# Editing a helical minibinder against a DUF4357 domain

A tyrosine on an early strand of the target, a DUF4357 domain-containing protein from Neobacillus, presented its ring to two helices of the starting minibinder. Around it lay small, often polar strand residues and a loop carrying leucine and asparagine. All structures and changes in binding described here came from computation, not measurement.

Target sequence: MDNIFYAVSLNGVSGSGYPKHNGFLVVKGSKFSQEITLSISNGIAELRKKLIESNILVKEENYLVLTQDYLFTSASTASSLLFGRSSNGLKEWKLSNGKTLKEVLGKN

Starting binder sequence: MKIENMTDKEFAAFSVAFEKGPDSESAGKIQNEAISEAVKDAKTHEERVDAVNRLAEYLAKRRAAQ

The predicted pose of the binder on its target:
Amino acid sequence: MDNIFYAVSLNGVSGSGYPKHNGFLVVKGSKFSQEITLSISNGIAELRKKLIESNILVKEENYLVLTQDYLFTSASTASSLLFGRSSNGLKEWKLSNGKTLKEVLGKN
Amino acid sequence: MKIENMTDKEFAAFSVAFEKGPDSESAGKIQNEAISEAVKDAKTHEERVDAVNRLAEYLAKRRAAQ
Repeated sequence: MDNIFYAVSLNGVSGSGYPKHNGFLVVKGSKFSQEITLSISNGIAELRKKLIESNILVKEENYLVLTQDYLFTSASTASSLLFGRSSNGLKEWKLSNGKTLKEVLGKN
Repeated sequence: MKIENMTDKEFAAFSVAFEKGPDSESAGKIQNEAISEAVKDAKTHEERVDAVNRLAEYLAKRRAAQ
């Protein structure tokens, strides 16, 4: 895989990553939402808490910064933590040319 | 259209479409062009991350100024 996928919000969230080992790797420096919604699953909320406690996600004024490359178990887990809400990673993660992760993986 | 060239009215319309999520074709095209332009000269993963972080910061600041 020679291309990076992106996910960006109007709230200052920005993520860069790529599929790896049947999961999804998010690159160090990506900015995660400090806020979470009620739609987020308990499992994702627990993962967020653990990443903050271990300093893998570190609080800054308006966002959490990923301090090391991190391999999430799925693209949807990665995007849901990134945005702080339930999300479909197959649609959220896109190459710069607009091709979604779903299209790249052939999951049409 | 380049995102930095949008009028405030155009940016407001873009923001509404953008928040509808990945299914908005018009907002998706604008987003894709903005990301492509931001990363066009990046050569490393670190540079690509820095570029999209700056784009996201620009968008958030402009939205807050509305």

The binder had 66 residues in three helices. Each variant was made from, and compared with, the running best, initially the starting design. Edited residues always belong to the binder and their contact partners to the target.

## F18->Y, A56->T and R63->E

This variant was predicted to bind far less strongly than the running best. F18 in helix 1 had packed on the target's S9 and L10. In helix 3, A56 had rested on G12, while R63 lay against L10 and hydrogen-bonded to N11. No reliable complex emerged, so neither the added bulk nor the reversed charge could be singled out.

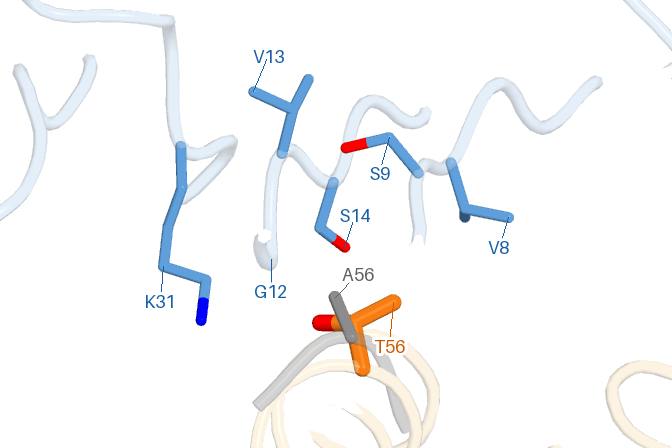
A56->T near the target's G12 and V13, with the old side chain gray, the new one orange and target residues blue. Throughout, dashed lines are the polar contacts of just the one model drawn; the description keeps to bonds found in a majority of the models.

## E19->R, Q31->Y and N32->H

Predicted binding of this variant to the target was much weaker. E19 in helix 1 had only grazed L10, whereas in helix 2 Q31 had hydrogen-bonded to the V8 backbone and N32 had packed on G98. The placement of the edited binder was too uncertain to reveal what the new side chains did.

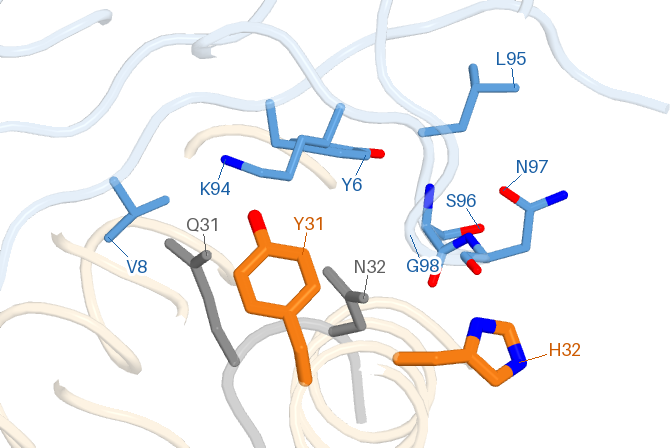
N32->H and Q31->Y near the target's Y6, V8 and G98.

## Q31->N, R48->L and R63->W

When these edits entered the binder, predicted affinity fell steeply. They shortened the amide that had reached the V8 backbone and removed two helix 3 arginines, one lying on I4 and Y6, the other on L10 and N11. Without a dependable model of the complex, the cause remained open.

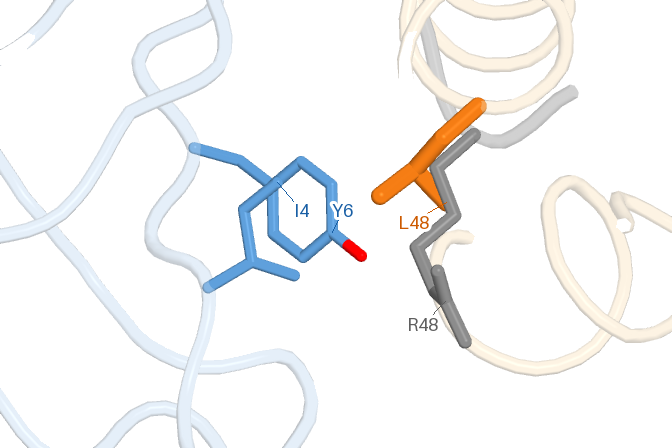
R48->L beside the target's I4 and Y6.

## N32->F

Modeling suggested that N32->F alone greatly loosened binding. A large ring replaced the small amide that had touched G98, and the binder no longer settled convincingly on the target. The ring may have been hard to accommodate in this background, though no contacts were available to show it.

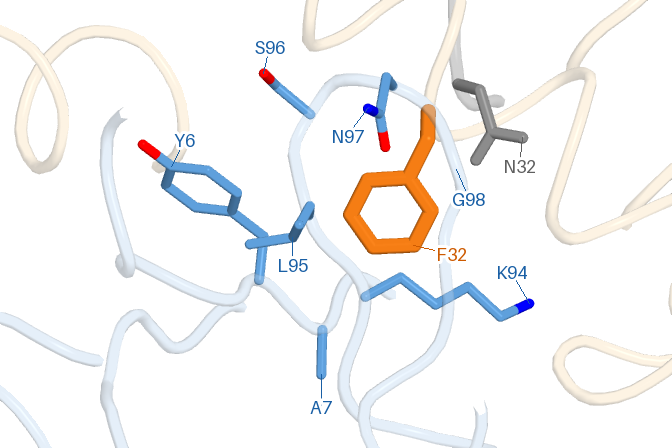
N32->F near the target's Y6 and the loop from K94 to G98.

## V39->W, A60->Y and R63->Y

With these edits in place, predicted binding dropped sharply. V39 in helix 2 had packed on Y6, A60 in helix 3 on N11, and R63 on L10. Aromatic rings at all three positions could have crowded the interface, but the binder's position was too poorly defined to confirm this.

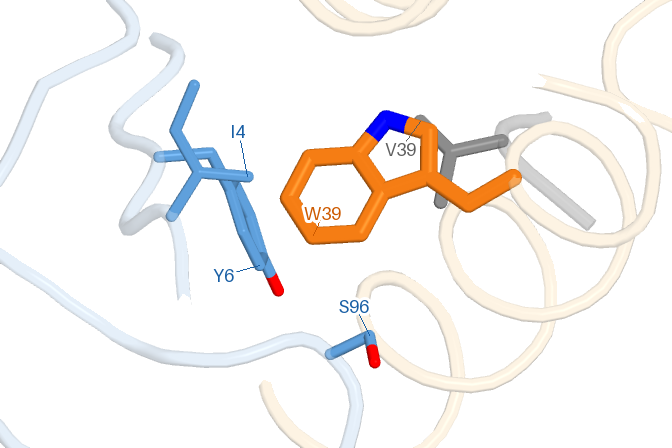
V39->W near the target's I4, Y6 and S96.

## E19->L

The E19->L variant was expected to bind much less strongly. Leucine packed on the target's L10, which glutamate had hardly reached, while the binder's R48 lost contact with I4. Pairing two leucines is ordinarily favorable, and these contacts did not explain so large a setback.

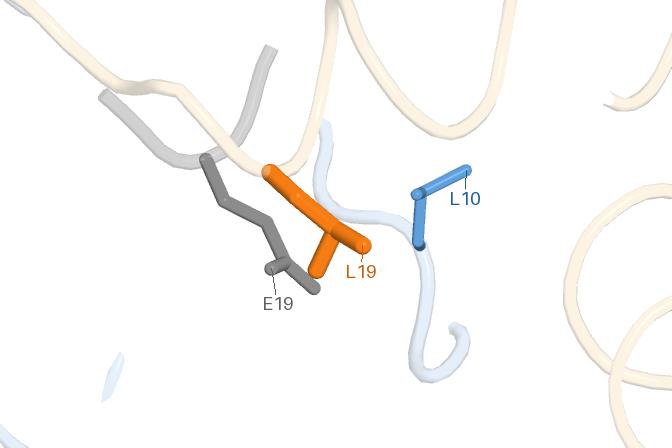
E19->L beside the target's L10.

## S36->A, V52->G and R63->K

For this variant, computed binding fell far short of the running best. S36 in helix 2 had touched S96, V52 in helix 3 had packed on Y6, and R63 had hydrogen-bonded to N11. No trustworthy arrangement resulted. Glycine removes side-chain packing and tends to destabilize a helix, making it a plausible but unisolated cause.

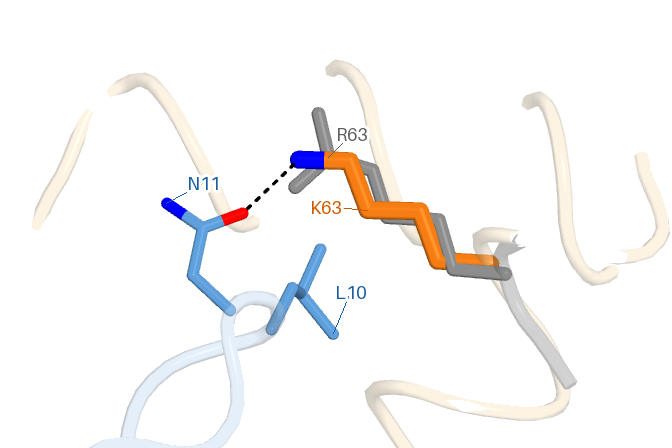
R63->K near the target's L10 and N11.

## F18->I and A56->Q

Introducing these edits lowered predicted affinity greatly. I18 kept L10 but lost S9. Q56 still lay on G12 and added hydrogen bonds to K31 and the backbone of S9 and V13. However, the binder shifted: its N32 left G98, and its I35 left Y6 and S96. The new bonds, and fresh contacts from its P22 and Q31, apparently did not repay that displacement.

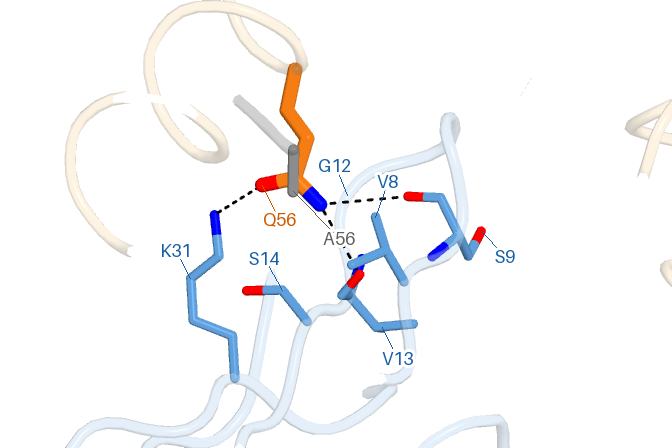
A56->Q among the target's S9, G12, V13 and K31.

## H45->D

The modeled complex suggested that H45->D tightened binding. Histidine in helix 3 had packed on I4, whereas aspartate only brushed I4, Y18 and V27, so packing did not explain the gain. An acidic residue near the start of a helix can stabilize it, which may have contributed. This variant became the running best.

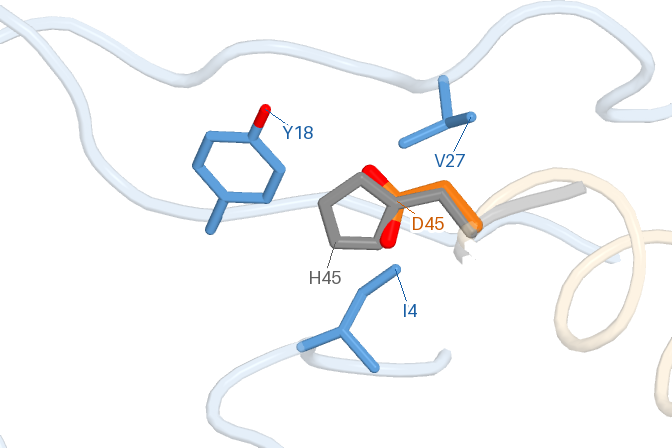
H45->D near the target's I4, Y18 and V27.

## A60->L and R63->Y

With this pair in place, predicted binding fell heavily. L60 extended from N11 to the target's G12 and N62, while Y63 retained L10 but lost the hydrogen bond to N11. The loop may have suited bulky side chains poorly, although the two effects could not be separated.

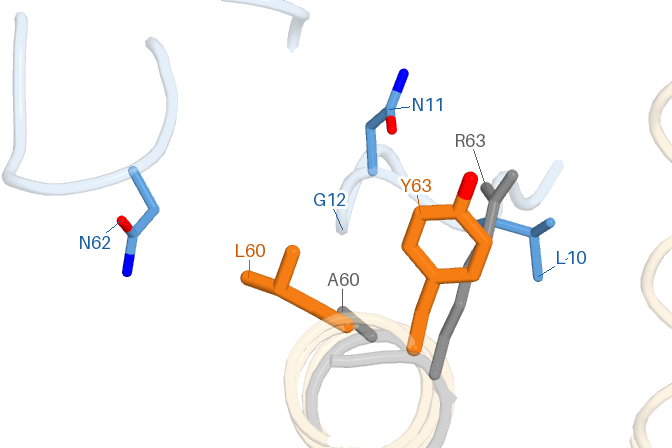
A60->L and R63->Y near the target's L10, N11, G12 and N62.

## Q31->L and V52->A

This variant was predicted to bind more strongly. L31 exchanged a hydrogen bond to the V8 backbone for packing on that hydrophobic residue, and the smaller A52 still touched Y6. The binder's F14 gained L10, although its F18 lost S9 and its P22 lost K91. A nonpolar partner for V8 and more room around Y6 could both have helped. Both edits were carried forward.

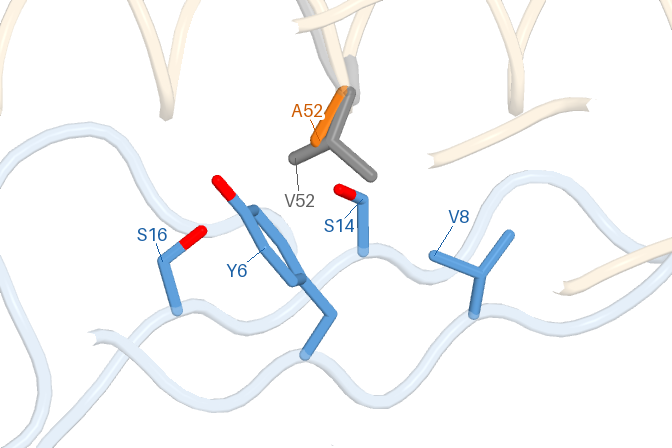
V52->A near the target's Y6, V8, S14 and S16.

## A17->E, N32->F and Y58->A

Binding of this variant was predicted to exceed that of the running best. Positions 17 and 58 made no lasting target contact before or after. F32 reached beyond G98 to Y6, K94, L95 and S96, bridging strand and loop, while the binder's F18 regained S9 and its P22 packed on K91 and E92.

Since N32->F alone had fared badly in the starting design, any benefit from the ring presumably depended on the earlier or accompanying edits. All three edits passed into the running best.

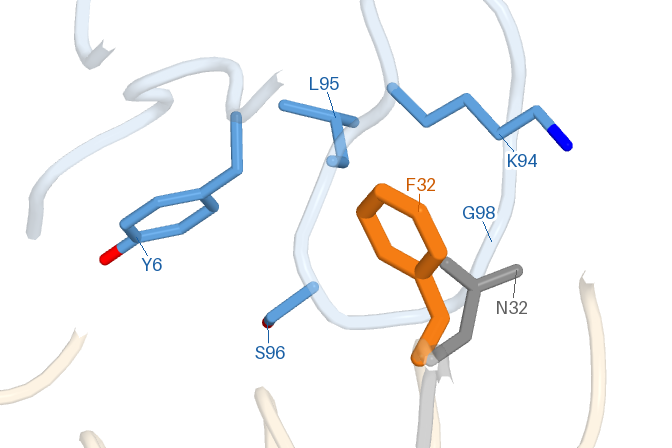
N32->F against the target's Y6, K94, L95, S96 and G98.

## F18->W, E19->W and V49->Q

When these edits were added, predicted affinity declined. W18 kept S9 and L10, and W19 merely skimmed N11. In helix 3, Q49 retained valine's packing on V27 and G29 and added hydrogen bonds to S14, S16 and S30. Meanwhile the binder's D45 moved toward V27, losing a hydrogen bond it had by then formed with the target's Y18. That loss, or the cost of stripping water from glutamine, may have offset the new bonds.

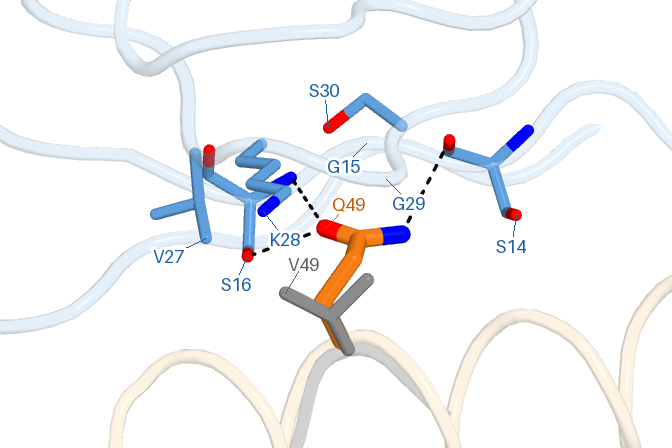
V49->Q among the target's S14, S16, V27, G29 and S30.

## P22->R, F32->W and A52->H

The modeled complex indicated that these edits loosened binding. In the loop after helix 1, P22 had packed on K91 and E92; arginine instead approached the target's R85, a probable repulsion. W32 added a hydrogen bond to the L95 backbone, and H52 spread from Y6 to V8, S14 and G15. Yet the binder's F18 lost S9 and its I35 lost V8, suggesting that the larger rings may have displaced neighbors.

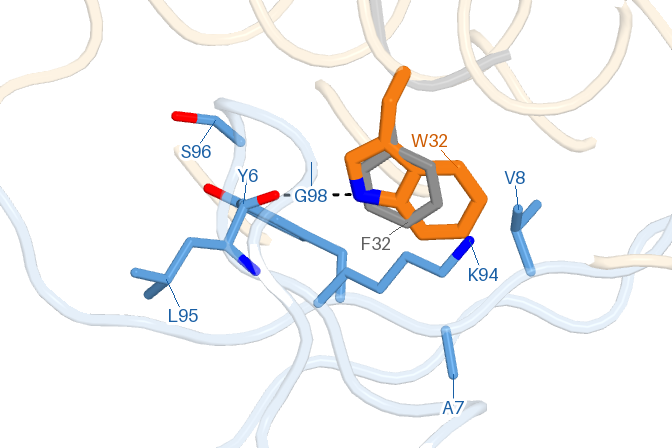
F32->W near the target's Y6, V8 and the loop around L95.

## I30->E and R48->I

With these edits in place, predicted binding decreased. Position 30 in helix 2 made no steady target contact in either form. In the running best, R48 formed a salt bridge with D2, which isoleucine gave up for packing on I4 and Y6. The lost charge pair was the most evident explanation, although an indirect effect of E30 remained possible.

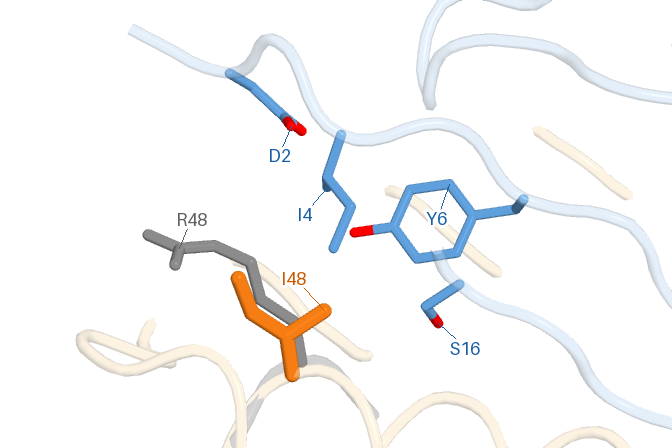
R48->I near the target's D2, I4 and Y6.

## F32->N, A52->I and A64->G

This variant was predicted to bind less strongly. N32 retreated to G98 alone, I52 added S14 to its contact with Y6, and position 64 stayed clear of the target. The binder's I35 exchanged V8 for S96, its S36 lost S96, and its R63 regained the hydrogen bond to N11. The result was consistent with a useful ring at 32 and a small residue at 52, but isolated neither.

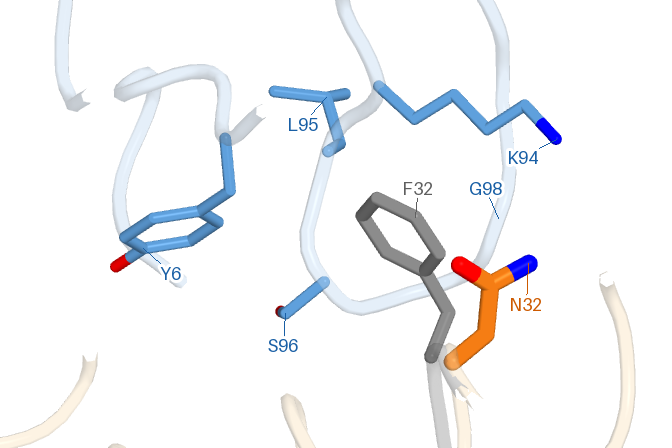
F32->N near the target's Y6, K94, L95, S96 and G98.

## What the predictions favored at this site

The best design overall carried A17->E, Q31->L, N32->F, H45->D, V52->A and Y58->A. It was predicted to bind far more strongly than the starting design, with a confidently modeled interface.

Final binder sequence: MKIENMTDKEFAAFSVEFEKGPDSESAGKILFEAISEAVKDAKTDEERVDAANRLAEALAKRRAAQ

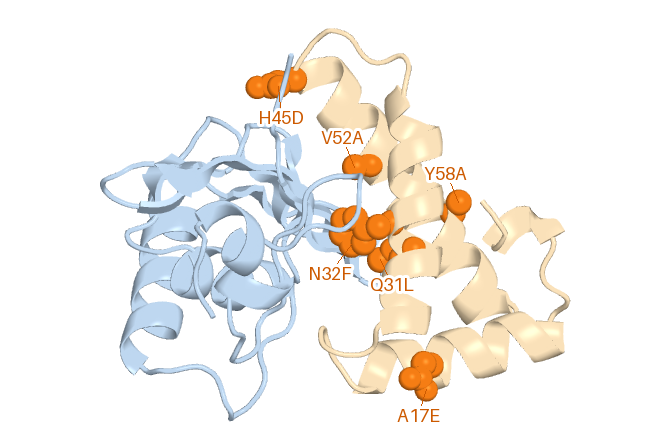
The final complex, with the target pale blue, the binder pale orange and side chains that differ from the start as orange spheres.

The predictions favored a nonpolar core around the target's Y6 and V8, supplied by the binder's L31, F32, I35, V39 and A52. Phenylalanine at 32 also covered the loop from K94 to G98, but appeared useful only alongside other edits. The target's L10 was enclosed by the binder's F14, F18, L59 and R63, while small alanines at 56 and 60 lay against G12 and N11.

Polar partners completed the favored interface: the binder's D23 paired with K91, R48 with D2, D45 with Y18, and N53 with S14 and the G29 backbone. Of these, only aspartate at 45 was supported by a single edit.

The predictions argued against leucine at 19 and, from combined edits only, against enlarging 52, 56 or 60, replacing R48 or R63, or placing a positive charge near the target's R85. Extra hydrogen bonds or broader packing were not favored when they came at the expense of established contacts.